The starting design is a nanobody that sits against a spore coat protein from Bacillales, almost entirely through its CDR2 loop.

Target sequence: MTTLPAVDLGIMAEHLSAHKGVINKLEVYQANVTNTVLKDIIILQTNMMRAHVRIMLAFINPDDSGYIEVPDLNDYLRTNNHKGMKEQGSNVNNQWIALEAHTTAKCMSNENYFSALMMKDQNVRNAHVEMALQQLAVQEKYAAFIQEKGWTFVPHVSAHDQVNTYQYFQHMLEQ

Starting nanobody: QVQLVESGGGLVQPGRSLRLSCAASGYDVEDGKNAWYRQAPGKQRELVASIEEFGIRRYADSVKGRFTISRDNGKNTVYLQMNSLKPEDTAVYYCNVGKGKYWGQGTQVTVSS

This is the structural model for those sequences.
């Protein structure tokens, strides 16, 4: 039996506790949205986080050894997630849930990556980098959905200011 | 009734590849943890690779990077792709499905010059 570094175990224990709360929140969100695209993103994130819990438990399990490979994001999609589910009429919750779930994915991505920087076991560390990138991909799905709905404000700089910025710095590696 | 048919074993030279197959009937491989174990003469049976829910895969350190477990739910079959074979990989390989409930009869893999 190979034991974990204390910092890796302690961080994963905190992550497991937080995942219980976030998974419950995402399940509440699923019940309160009517838009099917949004619901699919929330279901994907929920399944992904359940897999992340299983991966952490597999690292912690004293009877398990060997290398753990983090699945691809598409492996968290299951058939028939909508089976038996009926869409309701209009639901004003779609906007605030999309905005909050987007923030949740951003925060979870940051937390996983920051935790990876502190971890000492290479498999644990690399898995947390991958899990951070998976939350990043989920936040990108929320961002695209929010933008398509017009629920975001993304102004751009002028071309003039962008050219000036480039010209100011273009020679910085020269003398 | 659950039946497991293992195939793909044989005698090969070091550095070559084999692909083991475990075709299941009477049990859906998608529904649980599937694994390949091996047992060399005079040694205890050891886990080689497993695949479970969400496609989470585990590998013995001795085979990491050389072996790949996969499954095809449409064919109800679990695979073990074994690349860069070494004499130390010589063993009887057993398919296991249903979280240890069902075992195949084993297929011999021999890696020798």
């Amino acid at each position: 039996m190979t034991t974990l570094p204390a910092v890796d175990l302690g961080i994963m224990a905190e992550h497991l506790s937080a995942h219980k709360g976030v998974i419950n929140k995402l399940e509440v969100y699923q019940a309160n949205v009517t838009n099917t695209v949004l619901k699919d993103i929330i279901i994907l994130q929920t399944n992904m986080m359940r897999a992340h819990v299983r991966i952490m438990l597999a690292f912690i399990n004293p009877d398990d050894s060997g290398y753990i490979e983090v699945p691809d994001l598409n492996d968290y999609l299951r058939t028939n997630n909508h089976k038996g589910m009926k869409e309701q009429g209009s639901n004003v919750n779609n906007q605030w849930i999309a905005l909050e779930a987007h923030t949740t994915a951003k925060c979870m991505s940051n937390e996983n990556y920051f935790s990876a920087l502190m971890m000492k076991d290479q498999n644990v560390r690399n898995a947390h980098v991958e899990m951070a990138l998976q939350q990043l991909a989920v936040q990108e799905k929320y961002a695209a959905f929010i933008q398509e709905k017009g629920w975001t404000f993304v102004p751009h700089v002028s071309a003039h200011d962008q050219v000036n910025t480039y010209q100011y710095f273009q020679h910085m590696l020269e003398q | 009734q659950v039946q497991l048919v293992e195939s793909g074993g044989g005698l090969v030279q070091p550095g070559r590849s084999l692909r083991l197959s475990c075709a299941a009937s009477g049990y859906d491989v998608e529904d649980g943890k599937n694994a390949w174990y091996r047992q060399a003469p005079g040694k205890q049976r050891e886990l080689v690779a497993s695949i479970e829910e969400f496609g989470i895969r585990r590998y013995a350190d001795s085979v990491k990077g050389r072996f790949t477990i996969s499954r095809d739910n449409g064919k109800n079959t679990v695979y073990l792709q074994m690349n860069s074979l070494k004499p130390e990989d010589t063993a009887v390989y057993y398919c296991n499905v249903g979280k240890g409930k069902y075992w195949g009869q084993g297929t011999q893999v021999t890696v020798s010059s």

Structures and effects on binding are all computational, judged from predicted models of the interface rather than measured. Numbering is sequential along each chain, not by an antibody scheme.

The binder's Phe54 and Ile56 lie against a target helix around Ala51 and Arg54, while its Glu53 forms salt bridges with target Arg54 and Arg78. Binder Arg57 and Tyr59 pair backbone to backbone with a target strand, and Arg58 reaches the adjoining loop. Each variant changes the template, the best design so far, which is initially the starting design.

The first variant has asparagine in place of Ile56, lysine in place of Arg57 and leucine in place of Arg58. Ile56 packs against target Ala51, Arg54, Ile55 and Pro71, and Arg57 pairs with target Glu69. Arg58 forms a salt bridge with target Asp64, hydrogen-bonds to the backbone of Ala58 and Ser65, and touches Ile68. The variant comes out far behind in the prediction, with no reliable pose. Putting a polar group on a largely nonpolar patch while removing arginine's hydrogen bonds may explain this.

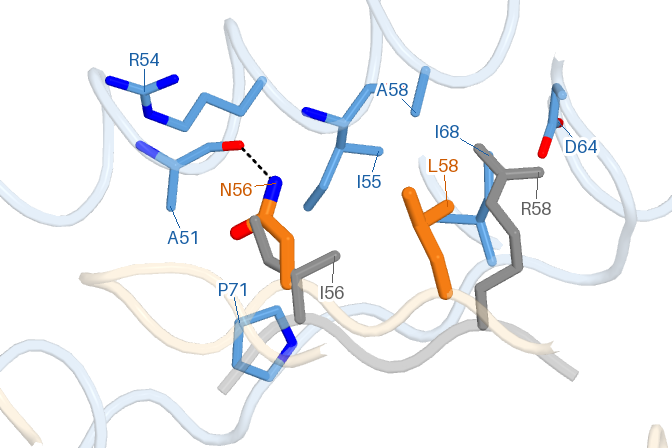
Leucine in place of Arg58 and asparagine in place of Ile56, near target Ala51, Ile55 and Asp64, with old side chains gray, new ones orange and target residues blue. These views use one predicted model apiece and draw its polar contacts as dashes; only those that persist from model to model count as bonds in the text.

Serine in place of Glu53, histidine in place of Arg57 and phenylalanine in place of Tyr59 alter the partner of the target's arginines and the residues paired with its Glu69 and Tyr67. Binding is predicted to be severely impaired, and the binder's placement becomes uncertain. Backbone pairing can usually survive a side-chain change, so the lost acid is a plausible contributor.

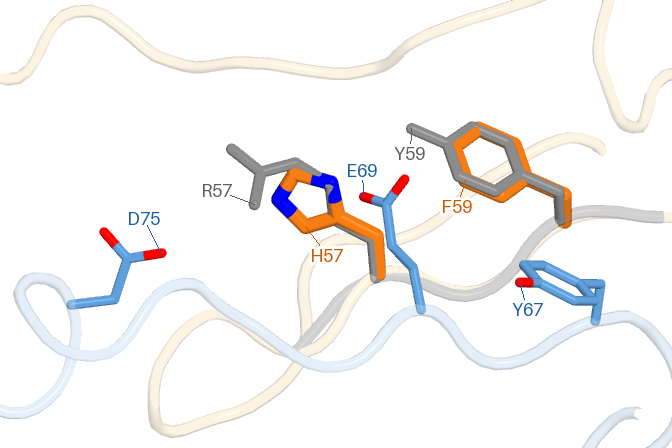
Histidine in place of Arg57 and phenylalanine in place of Tyr59, overlaid on the template's pose near target Tyr67 and Glu69.

Another variant carries aspartate in place of Glu52, tryptophan in place of Phe54 and asparagine in place of Gly55. Glu52 and Gly55 graze target Arg54 and Pro71, respectively, while Phe54 rests against target Asn47, Arg50, Ala51, Arg54 and Tyr76. The prediction puts it far behind. Trp54 packs only on target Arg54, Asp52 makes no lasting contact, and Asn55 brushes target Pro71 and Arg78. Unchanged Glu53 and Ile56 also lose contacts, suggesting that this combination unseats the loop.

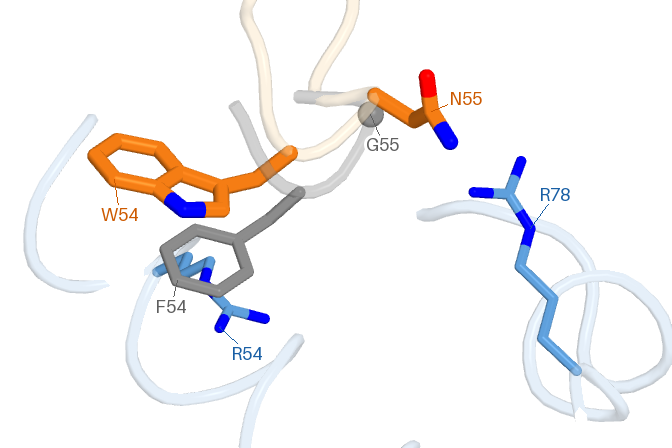
Tryptophan in place of Phe54 and asparagine in place of Gly55, near target Arg54 and Arg78, with the template overlaid on the new pose.

Phenylalanine in place of Glu53, leucine in place of Phe54 and alanine in place of Arg58 change the residues holding the target's arginines, helix face and Asp64 loop. Predicted binding is greatly impaired, and no dependable pose emerges. Losing charge pairing on both sides of a reduced helix contact probably leaves too little to orient the binder.

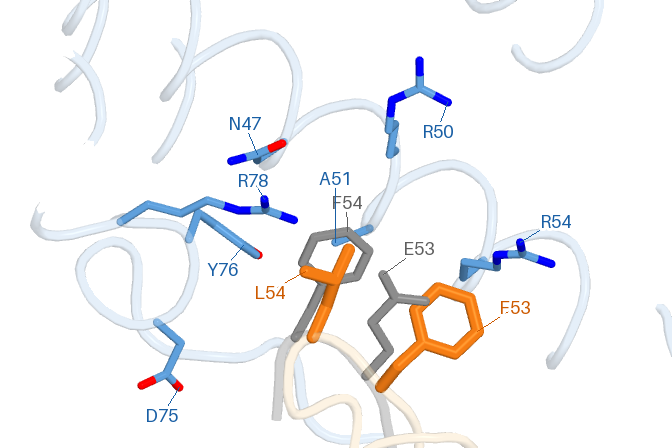
Leucine in place of Phe54 and phenylalanine in place of Glu53, near target Arg54, Tyr76 and Arg78.

Leucine in place of Phe54 is next combined with serine in place of Ile56 and lysine in place of Arg58, again altering contacts with the target's helix and Asp64 loop. This variant falls far behind in the prediction and cannot be placed with confidence. Both side chains covering target Ala51 shrink, which probably buries less nonpolar surface.

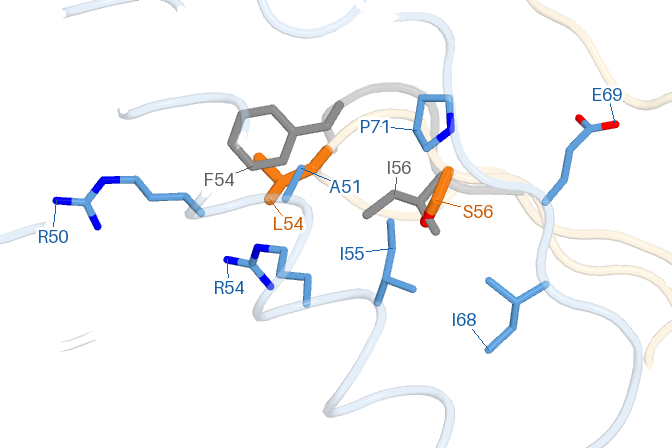
Leucine in place of Phe54 and serine in place of Ile56, overlaid on the template's pose near target Ala51, Arg54 and Ile55.

Leucine in place of Glu52, isoleucine in place of Arg57 and lysine in place of Arg58 affect residues touching target Arg54, Glu69 and the Asp64 loop, respectively. The result is a large predicted impairment. Leu52 makes no lasting contact, and Ile57 keeps only the backbone bond to target Glu69. Lys58 retains target Asp64 and Ser65 but loses Ala58 and Ile68, suggesting that its amine cannot fully replace arginine's broad guanidinium group.

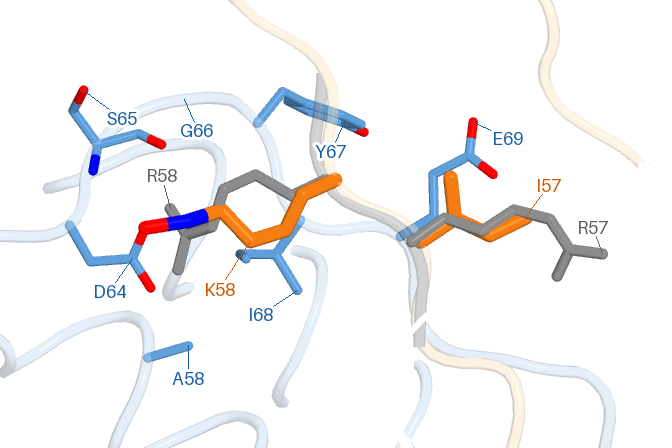
Lysine in place of Arg58 and isoleucine in place of Arg57, near target Ala58, Asp64, Ser65 and Glu69.

Methionine in place of Phe54 and tyrosine in place of both Ile56 and Arg57 reshape the surface facing the target's helix, Pro71 and Glu69. Binding is predicted to suffer greatly, and the pose is unresolved. A tyrosine ring may be too bulky for the space isoleucine fills, although no modelled contacts confirm this.

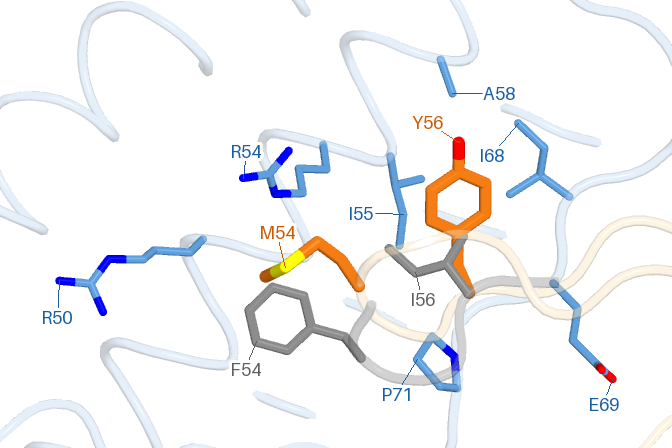
Tyrosine in place of Ile56 and methionine in place of Phe54, near target Arg54, Ile55 and Pro71.

Tyrosine in place of Glu52, which only grazes target Arg54, is tested alone. It comes out behind in the prediction. Tyr52 brushes target Asp64 instead. The likely cost is the loss of a negative charge near the arginine, with little packing in return.

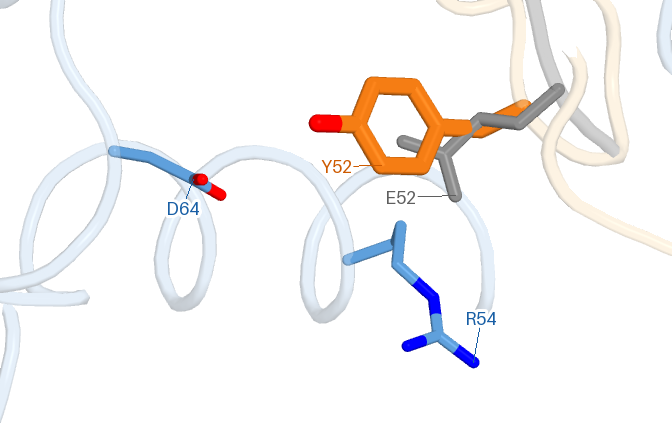
Tyrosine in place of Glu52, near target Arg54 and Asp64.

Leucine in place of Phe54, tryptophan in place of Arg58 and lysine in place of Tyr59 alter contacts with the target's helix, Asp64 loop and Tyr67. The variant is predicted to impair binding severely. Lys59 keeps its backbone pairing and gains a salt bridge to target Glu69, and Glu52 gains one to target Arg54. These apparently cannot compensate for Leu54 losing target Asn47 and Tyr76, and Trp58 losing target Ala58, Asp64 and Ile68.

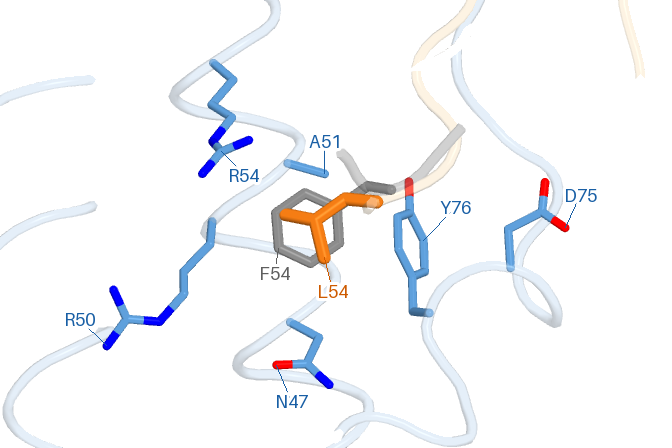
Leucine in place of Phe54, near target Asn47, Arg50, Ala51 and Tyr76.

Glycine in place of both Glu52 and Phe54, with leucine in place of Arg57, changes residues that meet the target's helix and Glu69. The prediction leaves it far behind, without a trustworthy pose. The glycines remove an acid and the ring covering the helix, and may also loosen the loop.

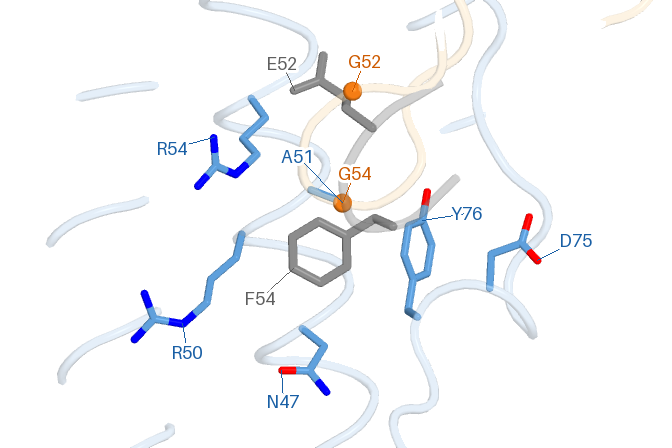
Glycine in place of Phe54 and Glu52, overlaid on the template's pose near target Ala51, Arg54 and Tyr76.

Glutamate in place of Gly55 adds a side chain where the binder only skims target Pro71. This variant comes out ahead in the prediction and becomes the template. Glu55 packs against target Asp75 and Arg58 now packs on target Ala58, while Arg57 loses its packing on target Glu69. Since neighbouring acids should repel, the gain probably reflects added surface contact or a subtle shift of the loop.

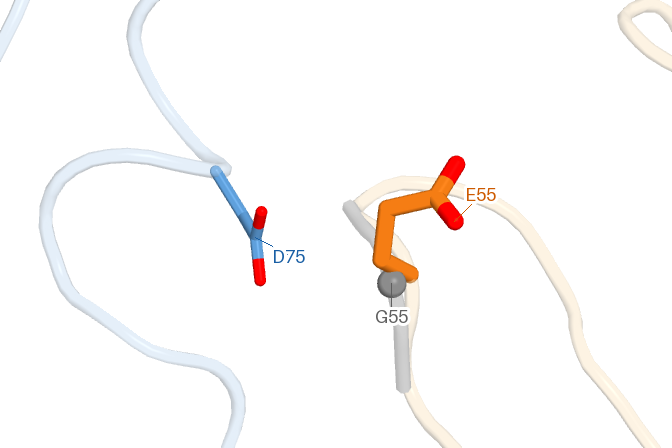
Glutamate in place of Gly55, beside target Asp75.

Lysine in place of Gly98 alters a CDR3 position with no lasting target contact. Predicted binding is essentially unchanged, and the change is not kept. Lys98 makes no persistent contact either, consistent with a position outside the interface.

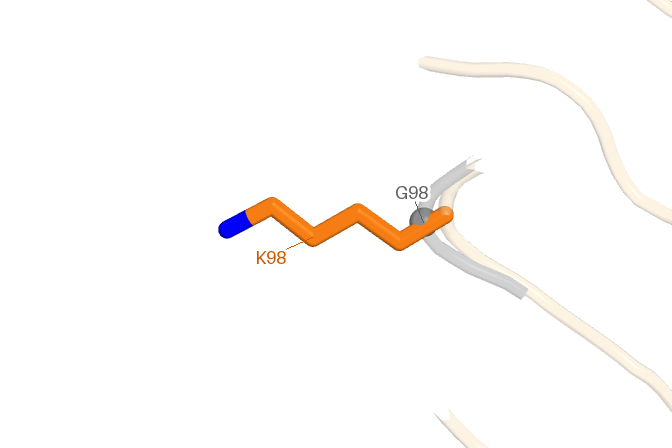
Lysine in place of Gly98, with no target residue close enough to draw.

Tyrosine in place of Asp31 and lysine in place of Gly32, at CDR1 positions that do not engage the target, accompany tryptophan in place of Phe54 on the helix face. The combination is predicted to improve binding and becomes the template. Tyr31 packs on target Arg78, while Lys32 stays out of contact. Trp54 touches target Asn47, Ala51, Tyr76 and Arg78, giving up Arg50 and Arg54. Aromatic rings pack well against arginine, a plausible source of the gain, though no change is isolated. Tryptophan's earlier poor showing suggests that its fit depends on its neighbours.

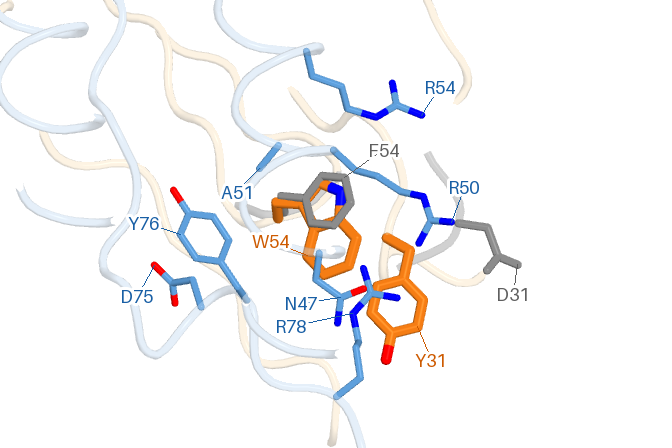
Tryptophan in place of Phe54 and tyrosine in place of Asp31, near target Asn47, Tyr76 and Arg78.

Threonine in place of Glu53, alanine in place of Trp54 and methionine in place of Arg57 affect the salt bridges to target Arg54 and Arg78, the helix contact and the contact with target Glu69. The variant comes out far behind in the prediction, and its position on the target is uncertain. Removing acid and ring together probably leaves this end of the loop unanchored.

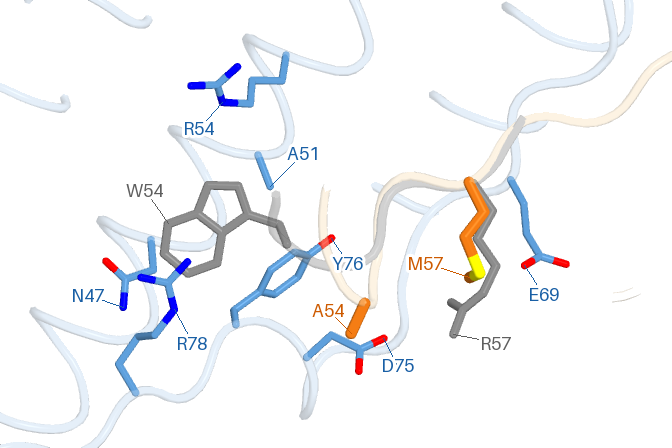
Alanine in place of Trp54 and methionine in place of Arg57, overlaid on the template's pose near target Ala51, Glu69 and Tyr76.

Glutamine in place of both Glu52 and Arg57, with arginine in place of Glu55, changes the neighbours of target Arg54, Glu69 and Asp75. A large impairment of binding is predicted. Arg55 gains a salt bridge to target Asp75, Gln52 still grazes Arg54, and Gln57 keeps its backbone bond but stops packing on Glu69. These contacts do not explain so large a drop, although removing acids near the target's arginines may matter.

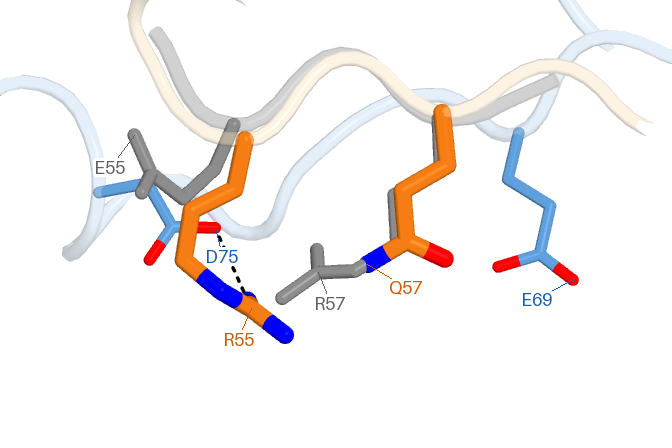
Glutamine in place of Arg57 and arginine in place of Glu55, near target Glu69 and Asp75.

Histidine in place of Tyr31, leucine in place of Trp54 and lysine in place of Arg58 alter contacts with the target's Arg78, helix and Asp64 loop. In the prediction, this variant trails far behind. His31 still touches target Arg78, and Arg57 gains a salt bridge to target Asp75. However, Leu54 reaches only target Arg50 and Ala51, and Lys58 keeps its salt bridge but loses the hydrogen bonds to the target backbone. Both losses probably contribute.

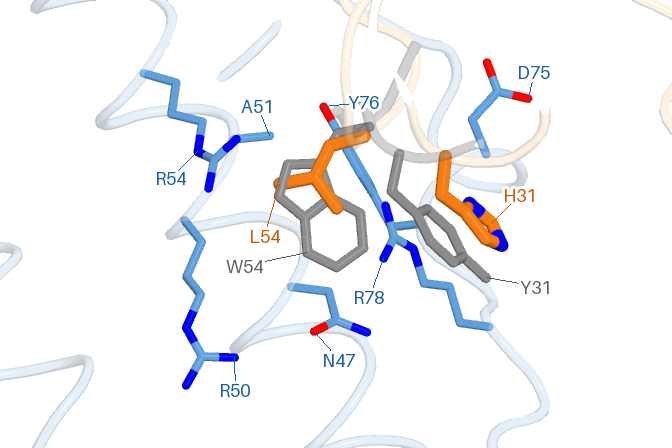
Leucine in place of Trp54 and histidine in place of Tyr31, near target Arg50, Ala51 and Arg78.

Aspartate in place of Glu53, tyrosine in place of Trp54 and asparagine in place of Glu55 change the residues facing the target's arginines, helix and Asp75. Binding is predicted to improve, and this becomes the template. Asp53 keeps the salt bridge to target Arg78 but only packs on Arg54. Tyr54 retains tryptophan's contacts and recovers target Arg50 and Arg54, while Asn55 hydrogen-bonds to target Asp75. Broader ring contact and relief of acid repulsion may both help, though their shares are unknown.

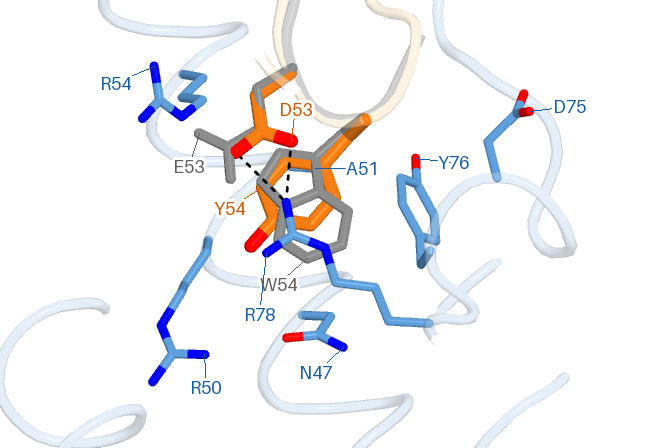
Tyrosine in place of Trp54 and aspartate in place of Glu53, near target Arg50, Arg54, Tyr76 and Arg78.

Serine in place of Asp53 changes only the residue that packs on target Arg54 and pairs with Arg78. It comes out behind in the prediction. Ser53 still touches Arg54, but the salt bridge disappears and Tyr54 also loses target Arg78. The acid therefore seems to hold that arginine against the ring.

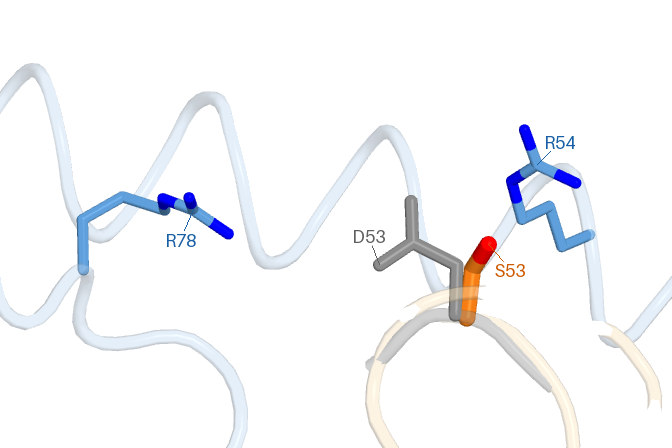
Serine in place of Asp53, near target Arg54 and Arg78.

The best design overall carries Tyr31, Lys32, Asp53, Tyr54 and Asn55. It comes out far ahead of the starting design in the prediction, with a confidently modelled interface in which unchanged Lys33 and Glu52 form salt bridges to target Asp64 and Arg54, respectively.

Final nanobody: QVQLVESGGGLVQPGRSLRLSCAASGYDVEYKKNAWYRQAPGKQRELVASIEDYNIRRYADSVKGRFTISRDNGKNTVYLQMNSLKPEDTAVYYCNVGKGKYWGQGTQVTVSS

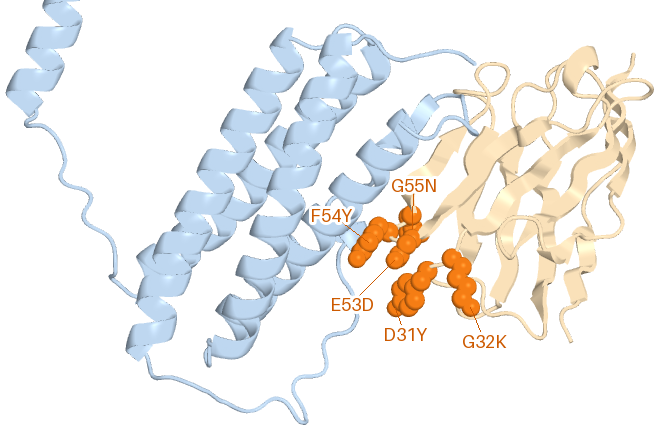
The final complex, with the target pale blue, the binder pale orange and side chains that differ from the start as orange spheres.

Against this target, the predictions favor a CDR2 that covers the helix while pairing with the strand. Binder position 54 suits an aromatic ring, with tyrosine making the broadest contact. Acids at 52 and 53 complement target Arg54 and Arg78, as single changes support, and tyrosine at 31 adds packing on Arg78. Position 55 benefits from a side chain reaching target Asp75, with asparagine offering a hydrogen bond. The favored designs all keep Ile56 on the nonpolar patch, Arg57 and Tyr59 along the strand, and Arg58 bonded to the target backbone, though these are never changed alone. The predictions argue against removing the acids, putting small or nonaromatic residues at 54, replacing Arg58 even with lysine, or trading established contacts for a new salt bridge.